# Fitting a minibinder to an IS200-like transposase domain

The target is a transposase IS200-like domain-containing protein from Weeksellaceae. The site lies on its β-strands, which offer aromatic and nonpolar side chains, several histidines and an exposed backbone edge.

Target sequence: MQIREQHLEESRFYHIYNRGINGQPIFLNDNHYKFFLKKTEKYLLSYFDIYAYCLMRNHFHFLLRTKELDPDIFPKSNGKTQGLHSAHHVYSKQLGKLISSYTQAFNKVEKRHGPLLESP

Starting binder: DELERAALDFMREAAPDMGMDDIDFDEPEERRDGSRRIITYTNAAGTKALVAVWDEETETLEVRPEDLN

Folding the sequences together gives this model.
């Protein structure tokens, strides 16, 4: 996962992008785009606002803004979420879930194995 | 404003990956289609365009490259 800034904080804009390993296509047909967008909704919309997107055959770009984390769920120390619940970790985990979930769906329908997108 | 700047930066940074590294961002053409604003940026040669569609209902910008040949 390519992030313009390497550290994810609450209520900030980020340009998130990734591409297929060795430039390989990651969307071969309309159903793949639909899979990706449904998983984006499932894993990202509770944690991010999505303001812009570009879905290309071998890569994607998002303009996201991180939402504030609920302090009742993600307790803070000195005004910041700490440890395994750090803001960066929480947002990064959701981005990873999107990539992993889409890769599994792609691999299943295309009868392939292994990673599809470049490492985070 | 902050969102407008972020959207323009997004398009400038994403354009090379879309084969659109020669787009002129200083002269957009805008039109409206119902609840959507369609903003088109072209290269000097008139052979390529970056089309940004702002949907007022979802408040989301979809960006796509287009060949004009």
């Amino acid at each position: 996962m390519q992030i313009r800034e390497q550290h994810l904080e609450e209520s900030r804009f980020y340009h998130i992008y990734n591409r297929g390993i060795n430039g390989q296509p990651i969307f071969l047909n309309d159903n793949h785009y639909k899979f990706f967008l449904k998983k984006t909704e499932k894993y990202l919309l509770s944690y991010f606002d999505i303001y812009a997107y570009c879905l290309m055959r071998n890569h994607f770009h998002f303009l996201l803004r991180t939402k504030e984390l609920d302090p009742d769920i993600f307790p803070k120390s000195n005004g910041k979420t700490q440890g395994l619940h750090s803001a960066h970790h929480v947002y990064s985990k959701q981005l990873g879930k999107l990539i992993s979930s889409y890769t599994q769906a792609f691999n299943k329908v295309e009868k392939r194995h292994g990673p599809l997108l470049e490492s985070p | 404003d902050e969102l407008e700047r972020a959207a323009l930066d997004f398009m400038r940074e994403a354009a090379p990956d879309m084969g659109m590294d020669d787009i002129d961002f200083d002269e957009p053409e805008e039109r409206r289609d119902g609840s959507r604003r369609i903003i088109t940026y072209t290269n000097a040669a008139g052979t390529k365009a970056l089309v940004a569609v702002w949907d007022e209902e979802t408040e989301t910008l979809e960006v796509r490259p287009e060949d004009l040949n």

The 69-residue binder lays its first helix across these strands and pairs its fourth strand with their edge. All structures and binding effects here are computed estimates that only experiments could confirm. Each round edits the best design so far, called the parent.

## Round 1

The swap is A to D at position 7, where the binder's helix grazes the target's L63. In the model, does this tighten or loosen the complex?

It loosens it greatly, leaving no reliable pose. A carboxylate probably pays heavily for losing water beside a nonpolar surface.

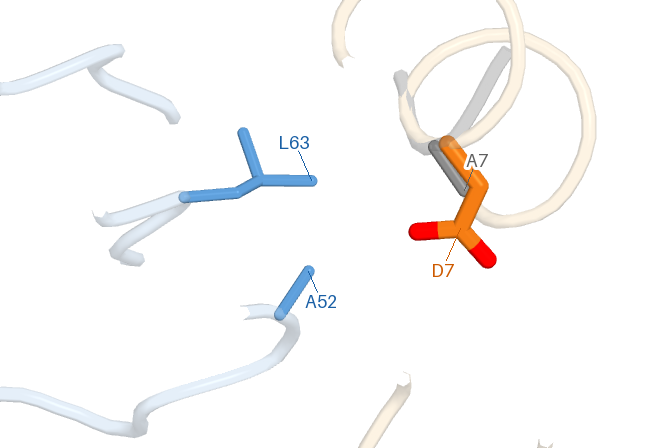
A to D at position 7 near the target's A52 and L63, with the old side chain gray, the new one orange and target residues blue. Here and below, any dashes link polar atoms that lie close in one sampled model; the text follows the consensus of the predictions, so the two can differ.

## Round 2

The swap is L to D at position 3. This helix leucine rests on the target's F13 and Y51. Is the predicted effect on affinity positive, negative or null?

Strongly negative, and the binder cannot be placed with confidence. Short, charged aspartate is likely a poor cover for aromatic rings.

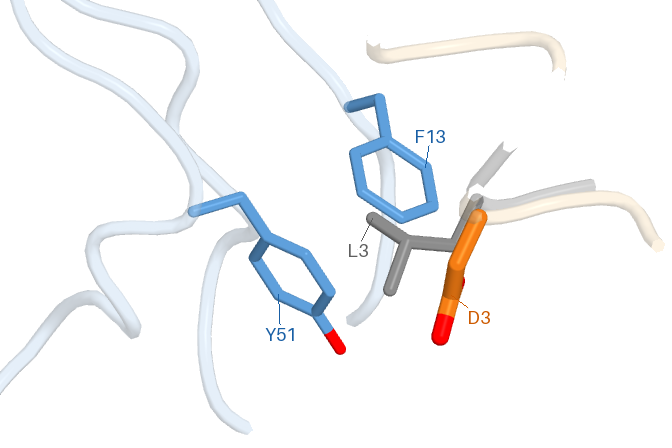
L to D at position 3, with the target's F13 and Y51.

## Round 3

This round pairs L to H at position 3 with T to Y at position 60. The leucine covers the target's F13 and Y51, while the strand threonine skims its I50, Y51 and Y53. Should we expect binding to stay intact or change?

Expect a large change for the worse, with no trustworthy pose. Histidine's polarity or tyrosine's bulk could be responsible.

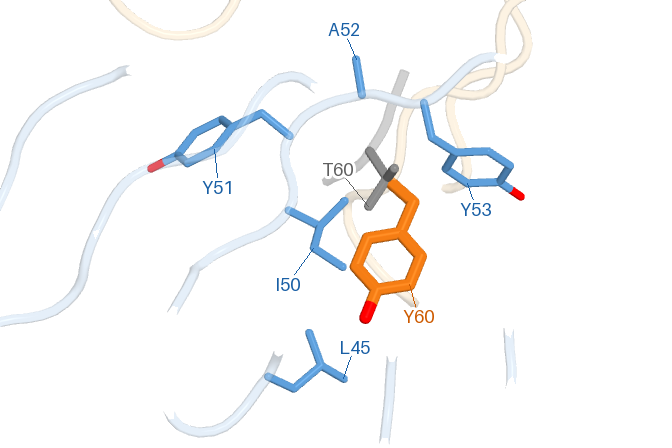
T to Y at position 60, with the target's L45, I50, Y51, A52 and Y53.

## Round 4

The swaps are D to S at position 9 and D to S at position 17. The binder's D9 has no lasting target contact; its D17 touches the target's H59 and hydrogen-bonds to H61. True or false: predicted binding changes very little.

False; it improves, and both swaps enter the parent. S9 still makes no stable contact, while S17 hydrogen-bonds to both histidines. A small hydroxyl may suit them better, though this round cannot divide the credit.

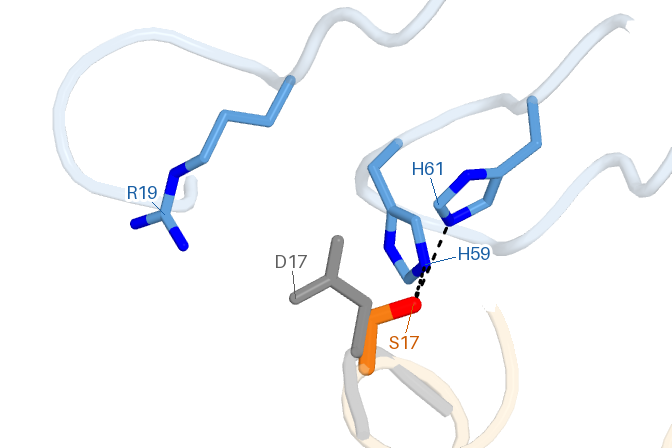
D to S at position 17, with the target's R19, H59 and H61.

## Round 5

The swap is L to M at position 61. This strand leucine touches the target's A52 and forms backbone hydrogen bonds with its Y51 and Y53. Is methionine a predicted upgrade?

Yes, and it is carried forward. The contacts are unchanged, so they do not explain the gain.

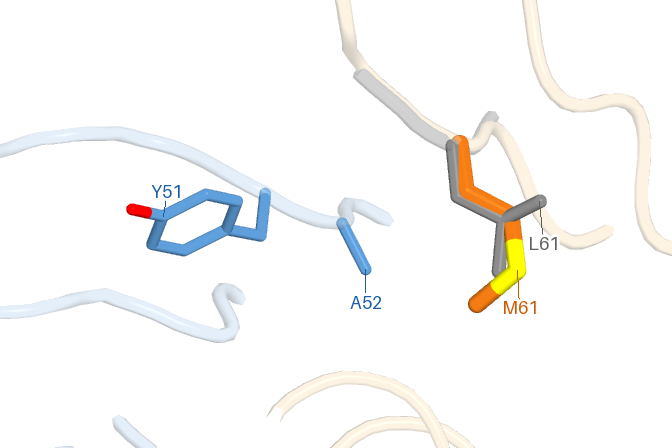
L to M at position 61, with the target's Y51 and A52.

## Round 6

The swap is S to D at position 17, replacing the serine that bonds to the target's H59 and H61. Does the modelled complex tighten or loosen?

It loosens, so serine stays. Aspartate gains a salt bridge with the target's R19 but loses the hydrogen bond to H59, apparently a poor trade. This suggests that S17 contributed in round 4.

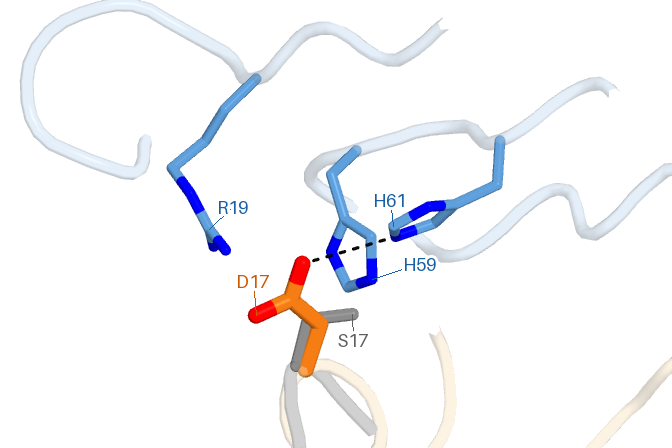
S to D at position 17, with the target's R19, H59 and H61.

## Round 7

This round combines A to V at position 6 and M to I at position 61. The alanine meets the target's F13 and L63; the methionine meets its A52 and pairs with its strand edge. Is the computed effect on affinity positive, negative or null?

Strongly negative. Both positions keep their contacts, but the binder's L3 leaves the target's F13. Valine and isoleucine branch close to the backbone, and either might disturb the fit.

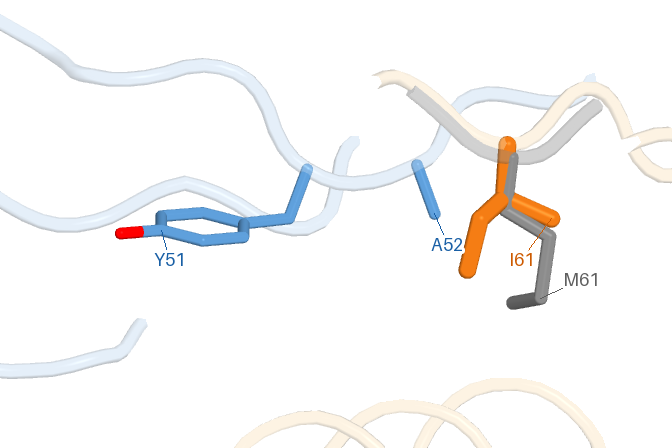
M to I at position 61, with the target's Y51 and A52.

## Round 8

The swap is A to L at position 7, where alanine only brushes the target's L63. Should we expect binding to hold steady or change?

Expect a change for the better, and L7 joins the parent. Leucine settles against the target's Y51 and L63, probably filling nonpolar space that alanine leaves open and aspartate cannot comfortably occupy.

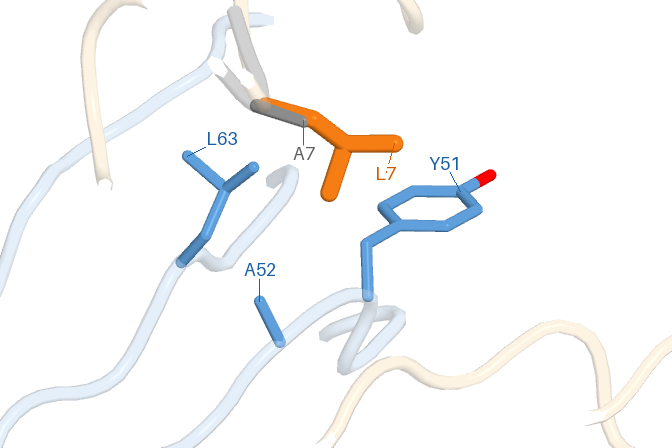
A to L at position 7, with the target's Y51, A52 and L63.

## Round 9

The swaps are E to R at position 2 and T to S at position 60. The glutamate touches the target's F13 and forms a salt bridge with its R65. The threonine touches the target's Y53 and hydrogen-bonds to its I50 backbone. True or false: modelled binding changes very little.

True, and the parent stands. R2 still touches F13 but brings a like charge near R65, while S60 contacts Y51 instead of its former partners. The lost polar interactions seem to count for little, unless the swaps offset each other.

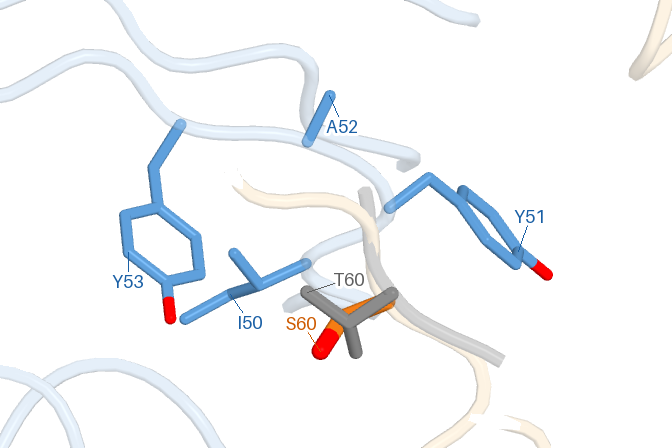
T to S at position 60, with the target's I50, Y51, A52 and Y53.

## Round 10

The swap is L to N at position 3, where leucine spans the target's F13 and Y51. Is this a predicted upgrade?

No, it is a downgrade. Asparagine retains only Y51, and the binder's A6 loses the target's L63, although its T60 gains contact with I50. Even without a charge, a polar residue appears to cover this aromatic patch poorly.

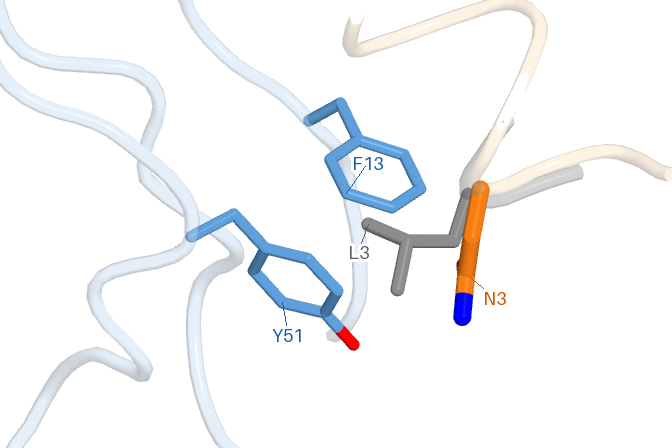
L to N at position 3, with the target's F13 and Y51.

## Round 11

The swap is E to D at position 13, where the binder's glutamate hydrogen-bonds to the target's H15. In the model, does the complex tighten or loosen?

Neither; it is about the same, and the parent remains. The shorter aspartate hardly reaches H15, so the bond seems dispensable, perhaps because water can substitute.

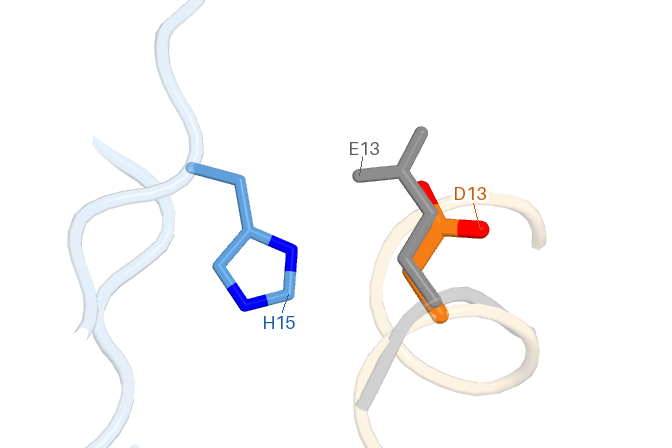
E to D at position 13, with the target's H15.

## Round 12

The swaps are F to W at position 10 and E to K at position 13. The phenylalanine nestles among the target's H15, A52, Y53, H61, F62 and L63, and the glutamate bonds to H15. Is the predicted effect on affinity positive, negative or null?

Roughly null, and neither swap is kept. W10 preserves those contacts and adds a hydrogen bond to the target's F62 backbone. K13 only skims H15, and the binder's A6 loses L63. A larger ring evidently fits, though gains and losses may cancel.

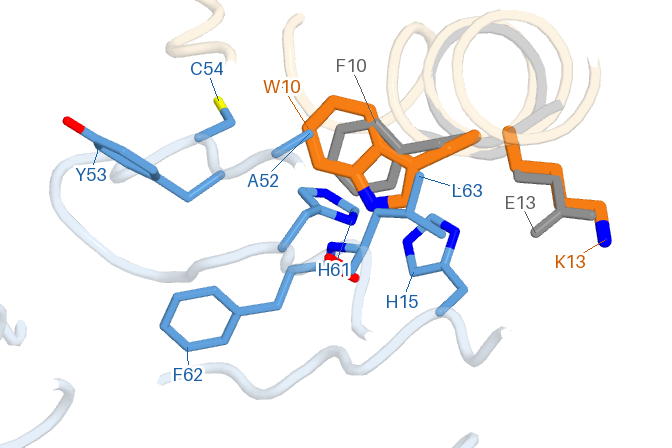
F to W at position 10 and E to K at position 13, with the target's H15, A52, Y53, C54, H61, F62 and L63.

## Round 13

The swap is E to L at position 62, where the binder's strand glutamate leans on the target's Y53. Should we expect binding to stay intact or change?

Expect it to stay about the same, so the parent is retained. Leucine also leans on Y53, suggesting that this contact needs no charge.

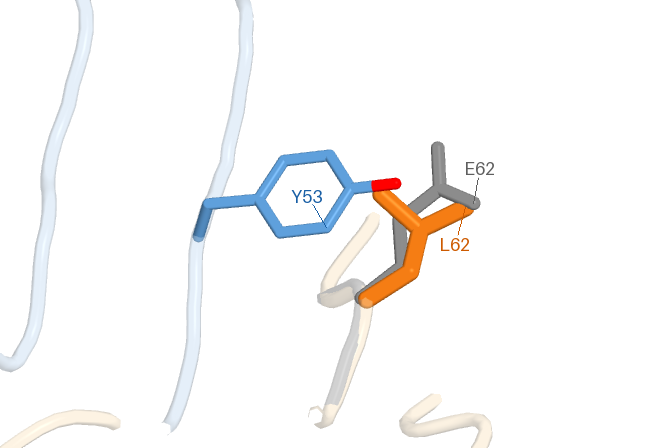
E to L at position 62, with the target's Y53.

## Round 14

The swap is A to F at position 6, where alanine lies against the target's F13 and L63. True or false: computed binding changes very little.

True, and alanine stays. Phenylalanine touches the same partners, while the binder's E2 loses its salt bridge to the target's R65. Size alone at position 6 therefore seems unlikely to explain round 7.

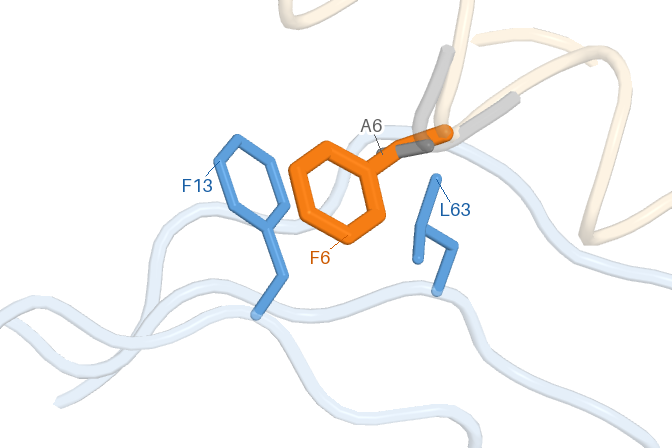
A to F at position 6, with the target's F13 and L63.

## Round 15

The swap is M to L at position 61, where methionine touches the target's A52 and pairs by backbone with its Y51 and Y53. Is the return to leucine a predicted upgrade?

No, it is a sideways move with the same contacts, and methionine remains. Its advantage in round 5 may be marginal or depend on the surrounding sequence.

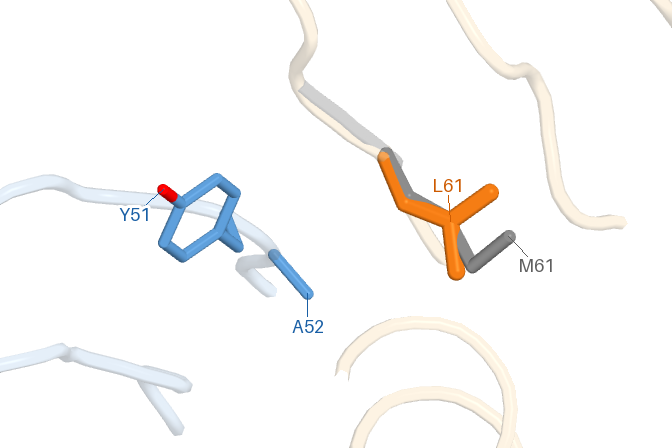
M to L at position 61, with the target's Y51 and A52.

## Round 16

This round pairs F to A at position 10 with E to Q at position 62. The phenylalanine fills the middle of the site, and the glutamate touches the target's Y53. Does the modelled complex tighten or loosen?

It loosens sharply. A10 reaches only the target's H15 and L63, while Q62 keeps Y53 and adds a hydrogen bond to it. Since position 62 tolerates leucine, the missing ring is the likelier cause, though it is not tested alone.

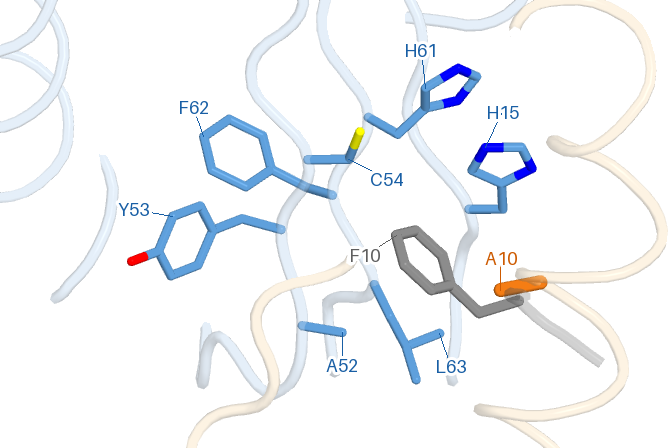
F to A at position 10, with the target's H15, A52, Y53, C54, H61, F62 and L63.

## Round 17

The swap is M to R at position 18, where the helix methionine lies against the target's C54 and M56. Is the predicted effect on affinity positive, negative or null?

Strongly negative. Arginine keeps M56 but loses C54. The binder's E13 gains packing against the target's H15, but the S17 bond to H61 and the E2 bridge to R65 disappear. A charge on this nonpolar patch probably unsettles the helix's fit.

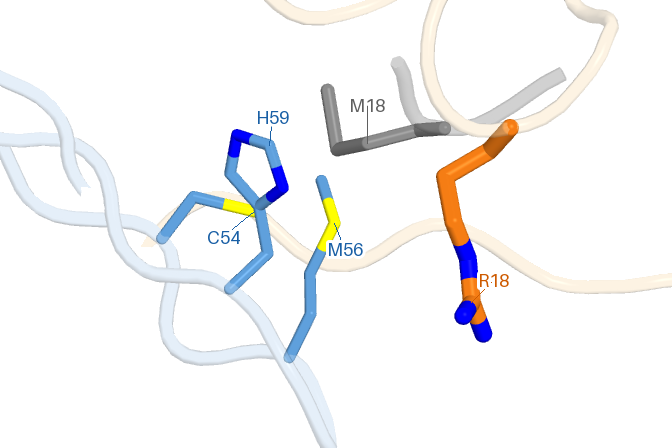
M to R at position 18, with the target's C54, M56 and H59.

## What the target wants

The best design is the one from round 8, carrying L7, S9, S17 and M61. It has a confidently modelled interface and is predicted to bind far better than the start.

Final binder: DELERALLSFMREAAPSMGMDDIDFDEPEERRDGSRRIITYTNAAGTKALVAVWDEETETMEVRPEDLN

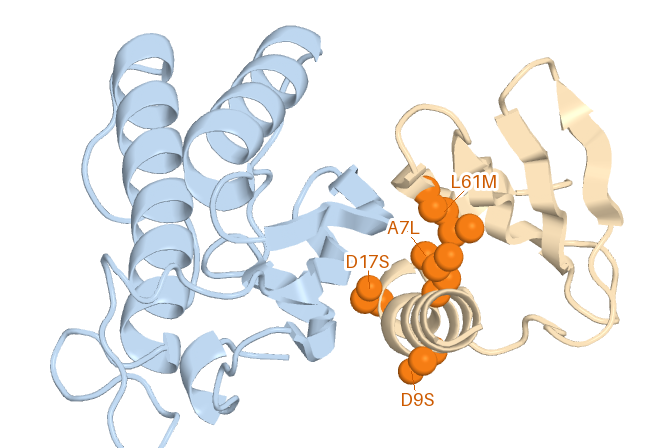
The final complex, with the target pale blue, the binder pale orange and side chains that differ from the start as orange spheres.

The predictions favor a nonpolar face on the binder's helix: L3 over the target's F13 and Y51, L7 against its Y51 and L63, an aromatic ring at position 10 in the center, and M18 against its C54 and M56. At position 17, they prefer serine to aspartate beside the target's H59 and H61.

Along the binder's strand, positions 61 and 63 supply backbone pairing, with methionine or leucine suitable at 61, and P65 rests on the target's M56. Binder positions 2, 13 and 62 look permissive, and position 6 accepts alanine or phenylalanine.

The predictions argue against polar residues at binder position 3, aspartate at 7, arginine at 18 and, probably, losing the ring at 10. They also disfavor V6 combined with I61. Here, covering the nonpolar surface appears to matter more than adding salt bridges.